# Designing an antibody Fv against an aminopeptidase N C-terminal domain-containing protein

A glutamine at the end of a target helix meets the third binding loops of both antibody chains. The target is an aminopeptidase N C-terminal domain-containing protein from Burkholderiales, and the sequence shown may be just one domain.

Target: VHVDTFNTVYGNPNRARALVFCFCGANPAQFHAADGSGYSLWAEQVVALDALNPQVAARLARMLERWRAYVPALREPMRGALAAVAGQVGSRDVIEVVRKALG

Starting Fv: VH: EVQLQQSGAEVVRSGASVKLSCTASGFTFSSYLVHWVKQRPEKGLEWIGWIFSSGNTVYVPKFQGKATMTADTSSNTAYLQLSSLTSEDTAVYYCNALQLAGRGLVEYWGQGTLVTVSA VL: DIVMTQSQKFMSTSVGDRVSITCKASQNVDIALAWYQQKPGQSPKLMIYSADFRHTGVPDRFTGSGSGTDFTLTISNMQSEDLADYFCQQIRQLPRTFGAGTKLELK

The two are predicted to dock like this:
Amino acid sequence: VHVDTFNTVYGNPNRARALVFCFCGANPAQFHAADGSGYSLWAEQVVALDALNPQVAARLARMLERWRAYVPALREPMRGALAAVAGQVGSRDVIEVVRKALG
Amino acid sequence: EVQLQQSGAEVVRSGASVKLSCTASGFTFSSYLVHWVKQRPEKGLEWIGWIFSSGNTVYVPKFQGKATMTADTSSNTAYLQLSSLTSEDTAVYYCNALQLAGRGLVEYWGQGTLVTVSA
Amino acid sequence: DIVMTQSQKFMSTSVGDRVSITCKASQNVDIALAWYQQKPGQSPKLMIYSADFRHTGVPDRFTGSGSGTDFTLTISNMQSEDLADYFCQQIRQLPRTFGAGTKLELK
């Protein structure tokens, strides 16, 4: 377990974007799992990227901004993940996305 | 119903190691982002780093080599090991868990574990 | 590392007072600033994040303000249960760093 491995993936915008796209966009059933586990992983990635690559973090954060449009079973897990992220991010890019989403 | 229970106070000799634990009840660590904080009266609060659900860690540079964070999902326990103890390591150590899939922003703190390093 | 300075270590106050606790960052942290409350024998408790956003359950008398390098936590109509240490924390960049704290005491 090594910080350099973490920074290599998240510090490279093309690798970080590919990881996010594959997880969030290419596997919607797992991302929207009813137990909220997909949103927990999403939140962890947003927090990690916020410190290293704010633009990619903001792009990832926007994936949950329309949470009110989802079926009721998904709304609360999505809102909860946004709220968790709101207290753990420092970039203006991500803060503005999350604040607007939570309204 | 959700709690973080930390292990009891430790008195340890300079040069030794100690391993602190932080056990969750009412949730699983796989749904939480965990970090540790050191508190000394004169130095205030110091963030040690994160341990992610994958087991990956990020450490503040001064704690690299001093602290080792691990977690055991089967026992819902996070660990902080401190090595090569000196008087500078005498402090209260808190674990913190941020709920990532719950309702709203919720973070839980353990009660803190006092580590006293004797000469 | 970004140094967070709380210039007053102690502040004397009375119930009903308006109290302002300041925090200065050594470089621009935008709005990435949190305030924590800690009572004796207890762990820290998050009060304000993103400089001015009140955490759920925190009374309206707690208000955060500021951006960039200068931040203030204001307690209007101070109550006895508000006597505590208050710490600011920046999360703009790693490592996340705390101020040394300001302790509110009764006159």

All structures and binding effects here are computed predictions, with no experimental measurement behind them. Residues are numbered sequentially along each chain, rather than by an antibody scheme. Each variant is made from, and compared with, the best design so far, called the template.

1. Is there any binding benefit from glutamate in place of light-chain Asp52 and tyrosine in place of light-chain Ile91? None: the pair is a large predicted liability. In the template, Asp52 in CDR-L2 forms a salt bridge with target Arg99, and Ile91 in CDR-L3 rests against target Gln88, Val89 and Gly90. The variant cannot be placed reliably on the target, so contacts cannot explain the decline.

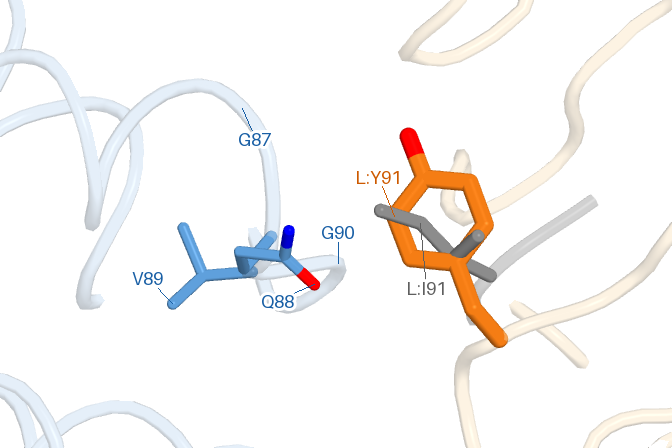
Tyrosine in place of light-chain Ile91 near target Gln88, Val89 and Gly90, with the old side chain gray, the new one orange and target residues blue. These views use one predicted model apiece and draw its polar contacts as dashes; the text counts only contacts that most of the models share.

2. If we introduce arginine in place of heavy-chain Asn56 and glycine in place of heavy-chain Ala101, should the binder improve? Yes, improvement is expected, and both swaps enter the template. Asn56 in CDR-H2 has no stable contact, whereas the longer arginine hydrogen-bonds to target Gln45 and lies against target Ala48. Position 101 in CDR-H3 only grazes the target before and after, and heavy-chain Leu100 stops packing against target Ser40. Arginine's reach may explain the gain, but neither swap is tested alone.

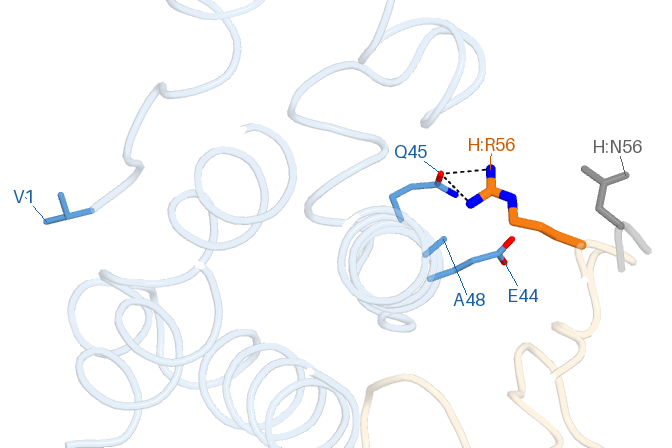
Arginine in place of heavy-chain Asn56, with target Glu44, Gln45 and Ala48.

3. Is binding preserved, improved or reduced with isoleucine in place of heavy-chain Leu100 and leucine in place of heavy-chain Gly102? Predicted binding is greatly reduced. Isoleucine keeps the backbone hydrogen bond to target Ser40 but trades packing on target Glu44 for Ser40 and Ala84. Leucine at 102 settles against target Asp35 and Pro77, where glycine made only glancing contacts. CDR-H3 may need the original leucine's shape, glycine's flexibility, or both.

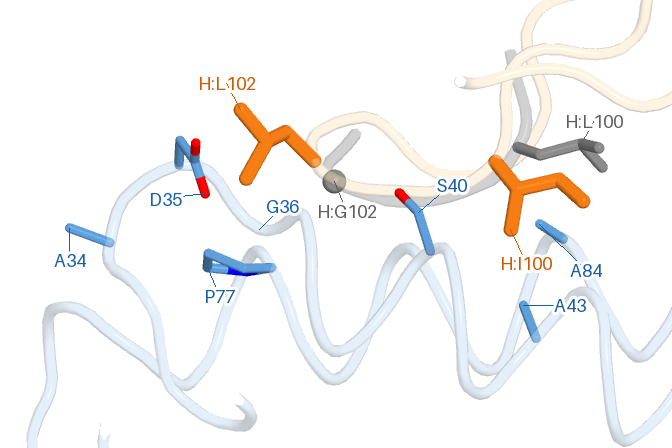
Isoleucine in place of heavy-chain Leu100 and leucine in place of heavy-chain Gly102, with target Asp35, Ser40, Pro77 and Ala84.

4. Does binding benefit from glutamine in place of heavy-chain Gly101 and glutamate in place of light-chain Phe53? No, a large loss is predicted. The glutamate in CDR-L2 keeps phenylalanine's contact with target Arg99 and adds a salt bridge. Glutamine, however, finds no lasting partner, and neighboring heavy-chain Leu100 loses its hold on target Ser40, Ala43 and Glu44. Extra bulk at 101 may displace the loop.

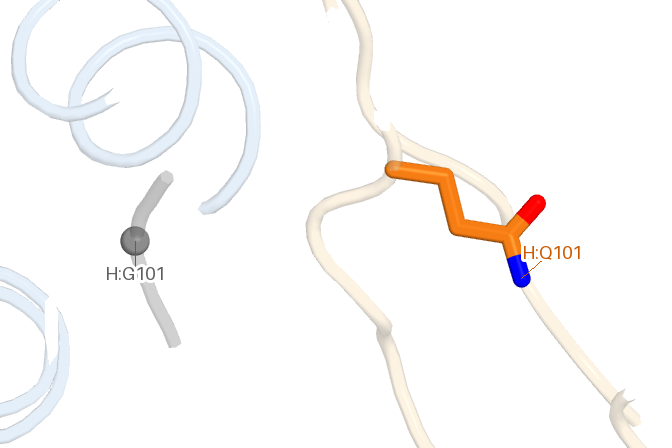
Glutamine in place of heavy-chain Gly101, with the old binder overlaid on the new pose and no target residue near enough to draw.

5. Should we expect improvement from asparagine in place of both heavy-chain Ser54 and light-chain Ala32? No, expect a steep decline. In CDR-H2, serine's hydrogen bond to target Glu44 disappears with nothing in exchange. In CDR-L1, asparagine keeps alanine's contact with target Gly90 and adds a hydrogen bond to its backbone, while light-chain Leu94 leaves target Ala51. The uncompensated loss at Glu44 is one plausible cause.

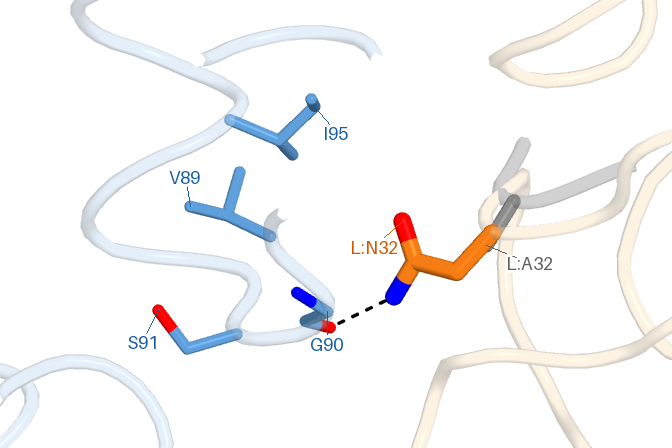
Asparagine in place of light-chain Ala32, with target Val89, Gly90 and Ser91.

6. Is binding preserved, improved or reduced with tyrosine in place of light-chain Ile31? It is predicted to improve, and the swap joins the template. Isoleucine in CDR-L1 touches target Ile95 and Arg99, while tyrosine packs against Arg99 alone. Nearby, light-chain Ser50 gains a hydrogen bond to that arginine and light-chain Phe53 reaches target Leu102, although contacts with target Ala43 and Ala51 lapse elsewhere. An aromatic ring suits arginine's flat, charged end and may help organize this patch.

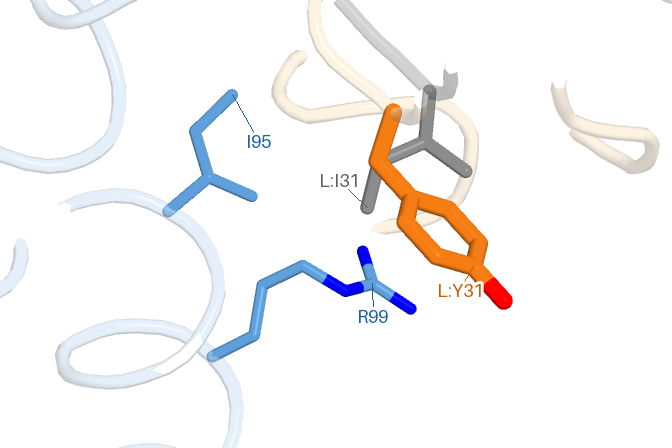
Tyrosine in place of light-chain Ile31, with target Ile95 and Arg99.

7. Is there any benefit from threonine in place of light-chain Arg96? None: it is a predicted liability. Arginine in CDR-L3 hydrogen-bonds to the backbone of target Gln88. Threonine makes no stable contact, probably because it is too short to span the gap.

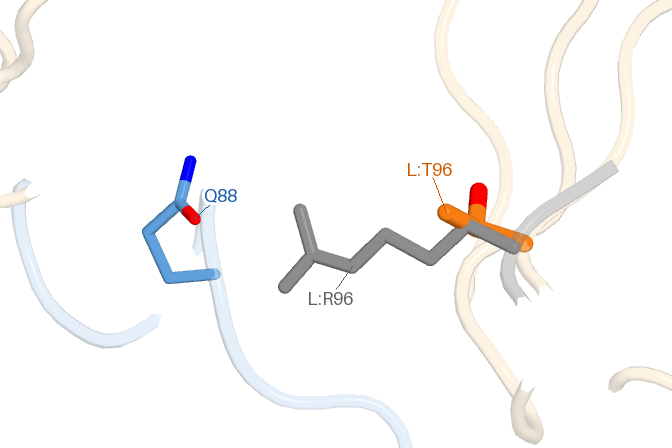
Threonine in place of light-chain Arg96, with target Gln88.

8. If we introduce lysine in place of heavy-chain Leu105, should the binder improve? No, expect no meaningful change, so the template stands. Leucine in CDR-H3 lies against target Ala83 and Ala84, while lysine has no steady partner. Heavy-chain Gly101 loses a backbone hydrogen bond with target Ala81, and heavy-chain Arg56 gains a hydrogen bond to target Tyr10. Leucine's packing seems either minor or offset.

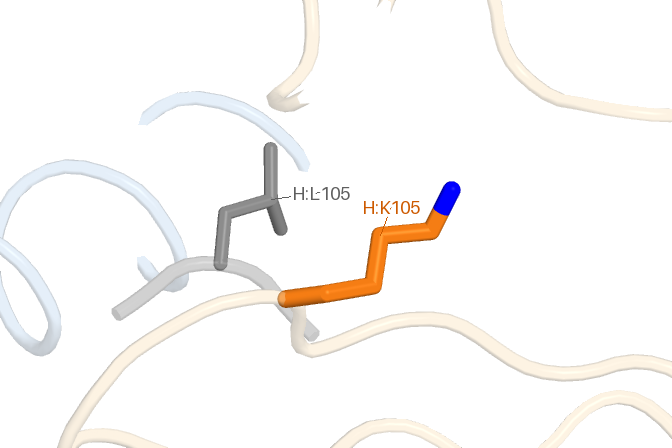
Lysine in place of heavy-chain Leu105, with the old binder overlaid on the new pose and no target residue near enough to draw.

9. Is binding preserved, improved or reduced with aspartate in place of light-chain Tyr31? Modelled binding is reduced. Despite its complementary charge, aspartate only brushes target Arg99, and light-chain Ser50 loses a hydrogen bond to that residue. New contacts elsewhere with target Gly80, Ala86 and Arg92 do not compensate. This position appears to reward a broad packing surface over a short acid.

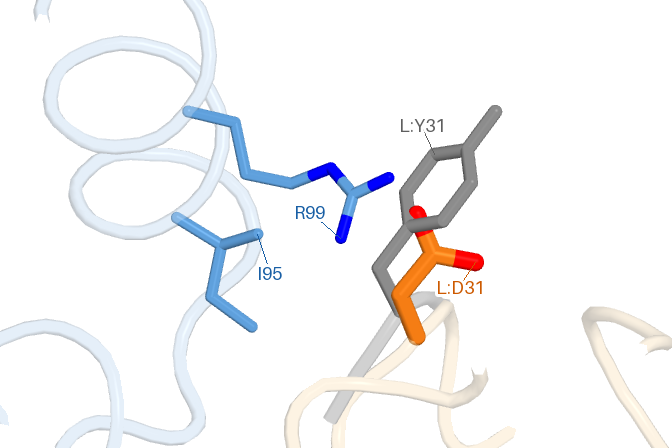
Aspartate in place of light-chain Tyr31, with target Ile95 and Arg99.

10. Does binding benefit from tryptophan in place of heavy-chain Leu98 and glutamate in place of heavy-chain Gln99? Yes, a benefit is predicted, and both CDR-H3 swaps are kept. Leucine contacts target Gln88, while tryptophan also covers target Gly87, whose lack of a side chain probably leaves room for the ring. Position 99 merely skims target Ala84 either way. The loop's backbone hydrogen bond shifts from heavy-chain Gly101 with target Ala81 to heavy-chain Gly104 with target Gly80. Tryptophan's wider cover may help, but the swaps cannot be credited separately.

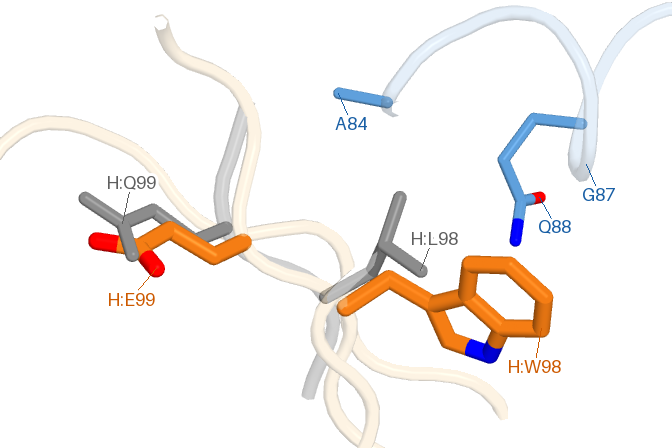
Tryptophan in place of heavy-chain Leu98 and glutamate in place of heavy-chain Gln99, with target Ala84, Gly87 and Gln88.

11. Should we expect improvement from lysine in place of heavy-chain Leu100 and phenylalanine in place of light-chain Arg92? No, expect a large decline. Lysine adds a salt bridge with target Glu44 but lacks leucine's backbone hydrogen bond to target Ser40. Heavy-chain Ser54, Trp50 and Leu33 also lose contacts with target Glu44, Val47 and Gln88, respectively. Light-chain position 92 stays at the fringe. The new charge pair may come at the cost of the surrounding fit.

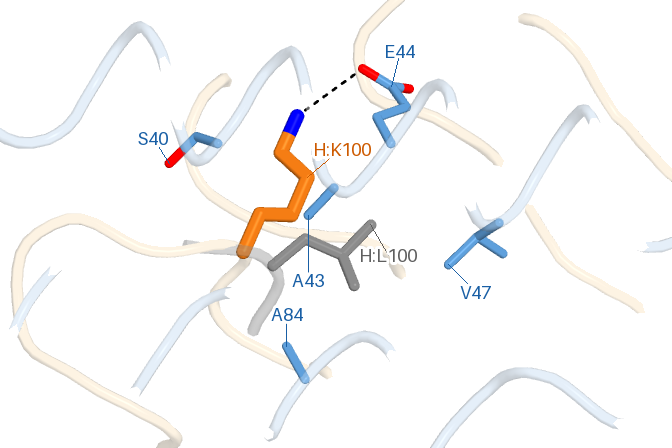
Lysine in place of heavy-chain Leu100, with target Ser40, Glu44 and Val47.

12. Is binding preserved, improved or reduced with threonine in place of light-chain Asp30? Predicted binding is preserved, and the template keeps aspartate. Both side chains lean on target Arg92 from CDR-L1, and heavy-chain Arg56 picks up contact with target Tyr10. A negative charge seems unnecessary at position 30.

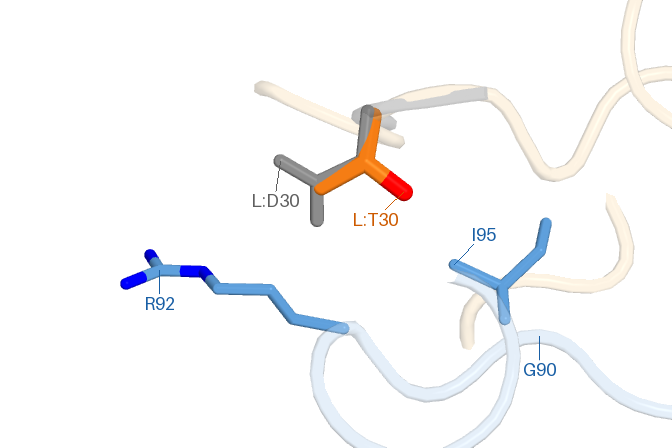
Threonine in place of light-chain Asp30, with target Gly90, Arg92 and Ile95.

13. Is there any benefit from tyrosine in place of both heavy-chain Ser31 and heavy-chain Ser54? Neither benefit nor harm is predicted, and the swaps are not kept. In CDR-H1, Tyr31 turns faint contacts into packing against target Ser40, Leu41 and Glu44. In CDR-H2, Tyr54 gives up the hydrogen bond to target Glu44 but lies against target Val3, Asn7 and Glu44. Added packing may balance the lost bond.

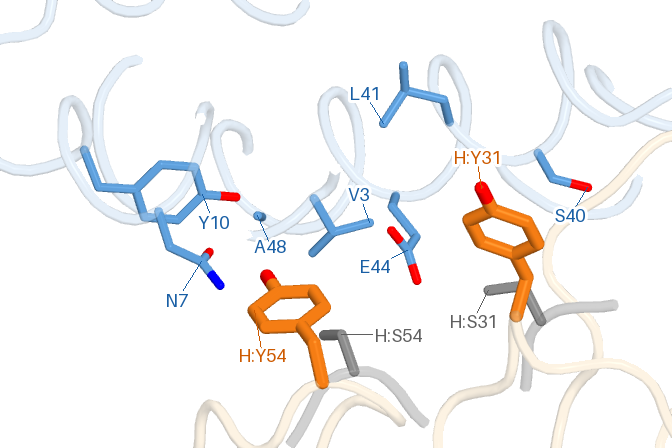
Tyrosine in place of heavy-chain Ser31 and Ser54, with target Val3, Asn7, Ser40, Leu41 and Glu44.

14. If we introduce tyrosine in place of heavy-chain Leu105 and glutamine in place of light-chain Arg92, should the binder improve? No, expect a decline. Both template residues sit at the edge of contact, whereas tyrosine packs against target Ala83 and Ala84, and glutamine against target Gly90. However, heavy-chain Gly104 loses its backbone hydrogen bond with target Gly80, suggesting that CDR-H3 sits less well.

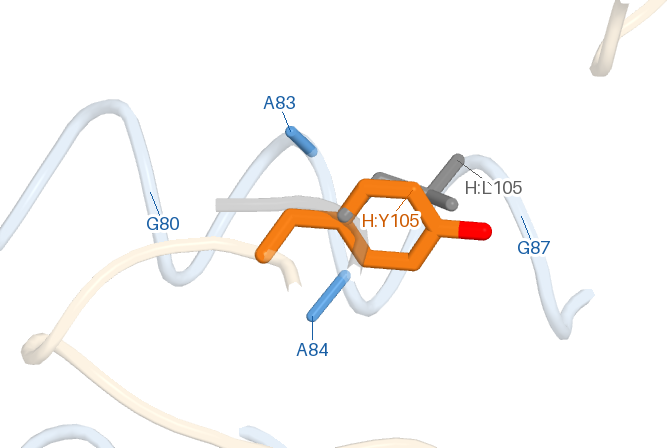
Tyrosine in place of heavy-chain Leu105, with target Gly80, Ala83 and Ala84.

15. Is binding preserved, improved or reduced with isoleucine in place of light-chain Phe53 and proline in place of light-chain Arg96? Computed binding is sharply reduced. Phenylalanine covers target Arg99 and Leu102, while isoleucine hardly reaches Arg99. Proline cannot donate hydrogen bonds and loses both of those that arginine makes to target Gln88. Losing Arg96 is already unfavorable in variant 7, and losing the ring may add to the cost.

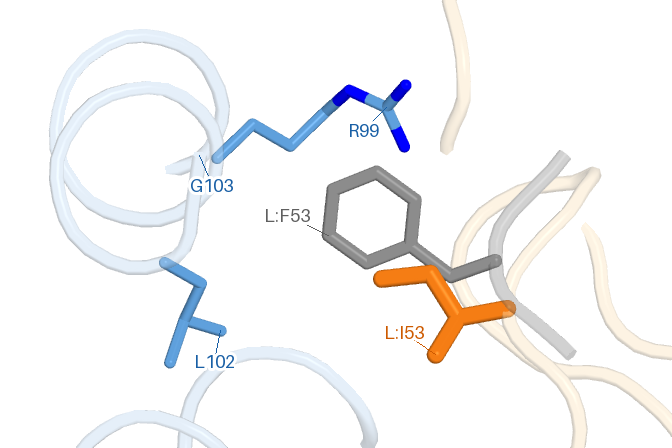
Isoleucine in place of light-chain Phe53, with target Arg99, Leu102 and Gly103.

The best design overall is variant 10, which is predicted to bind far better than the starting Fv and has a confidently modelled interface. It carries heavy-chain Arg56, Trp98, Glu99 and Gly101, plus light-chain Tyr31.

Final Fv: VH: EVQLQQSGAEVVRSGASVKLSCTASGFTFSSYLVHWVKQRPEKGLEWIGWIFSSGRTVYVPKFQGKATMTADTSSNTAYLQLSSLTSEDTAVYYCNAWELGGRGLVEYWGQGTLVTVSA VL: DIVMTQSQKFMSTSVGDRVSITCKASQNVDYALAWYQQKPGQSPKLMIYSADFRHTGVPDRFTGSGSGTDFTLTISNMQSEDLADYFCQQIRQLPRTFGAGTKLELK

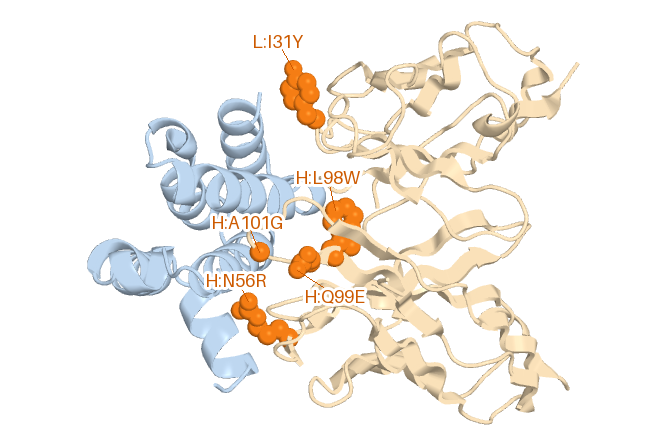
The whole final complex, with the target pale blue, the binder pale orange and side chains that differ from the start as orange spheres.

The predictions favor a binder that surrounds target Gln88. Light-chain Arg96 supplies a long hydrogen-bond donor, heavy-chain His35 adds another hydrogen bond, and heavy-chain Trp98 and light-chain Ile91 provide aromatic and aliphatic packing. Around target Arg99, they favor an aromatic ring at light-chain position 31, alongside light-chain Phe53, hydrogen-bonding Ser50 and acidic Asp52. Along the helix bearing target Glu44, the favored arrangement has heavy-chain Leu100 for packing and Ser54 for hydrogen bonding, with heavy-chain Arg56 nearby, finally resting against target Phe6.

Light-chain position 30 tolerates threonine, and heavy-chain position 105 tolerates lysine. The predictions argue against shortening light-chain Arg96 or putting aspartate at light-chain position 31. On the weaker evidence of paired swaps, they also discourage replacing heavy-chain Leu100, adding bulk at heavy-chain Gly101 or Gly102, or enlarging light-chain Ile91. A new salt bridge brings no predicted gain here when neighboring contacts are lost along with it.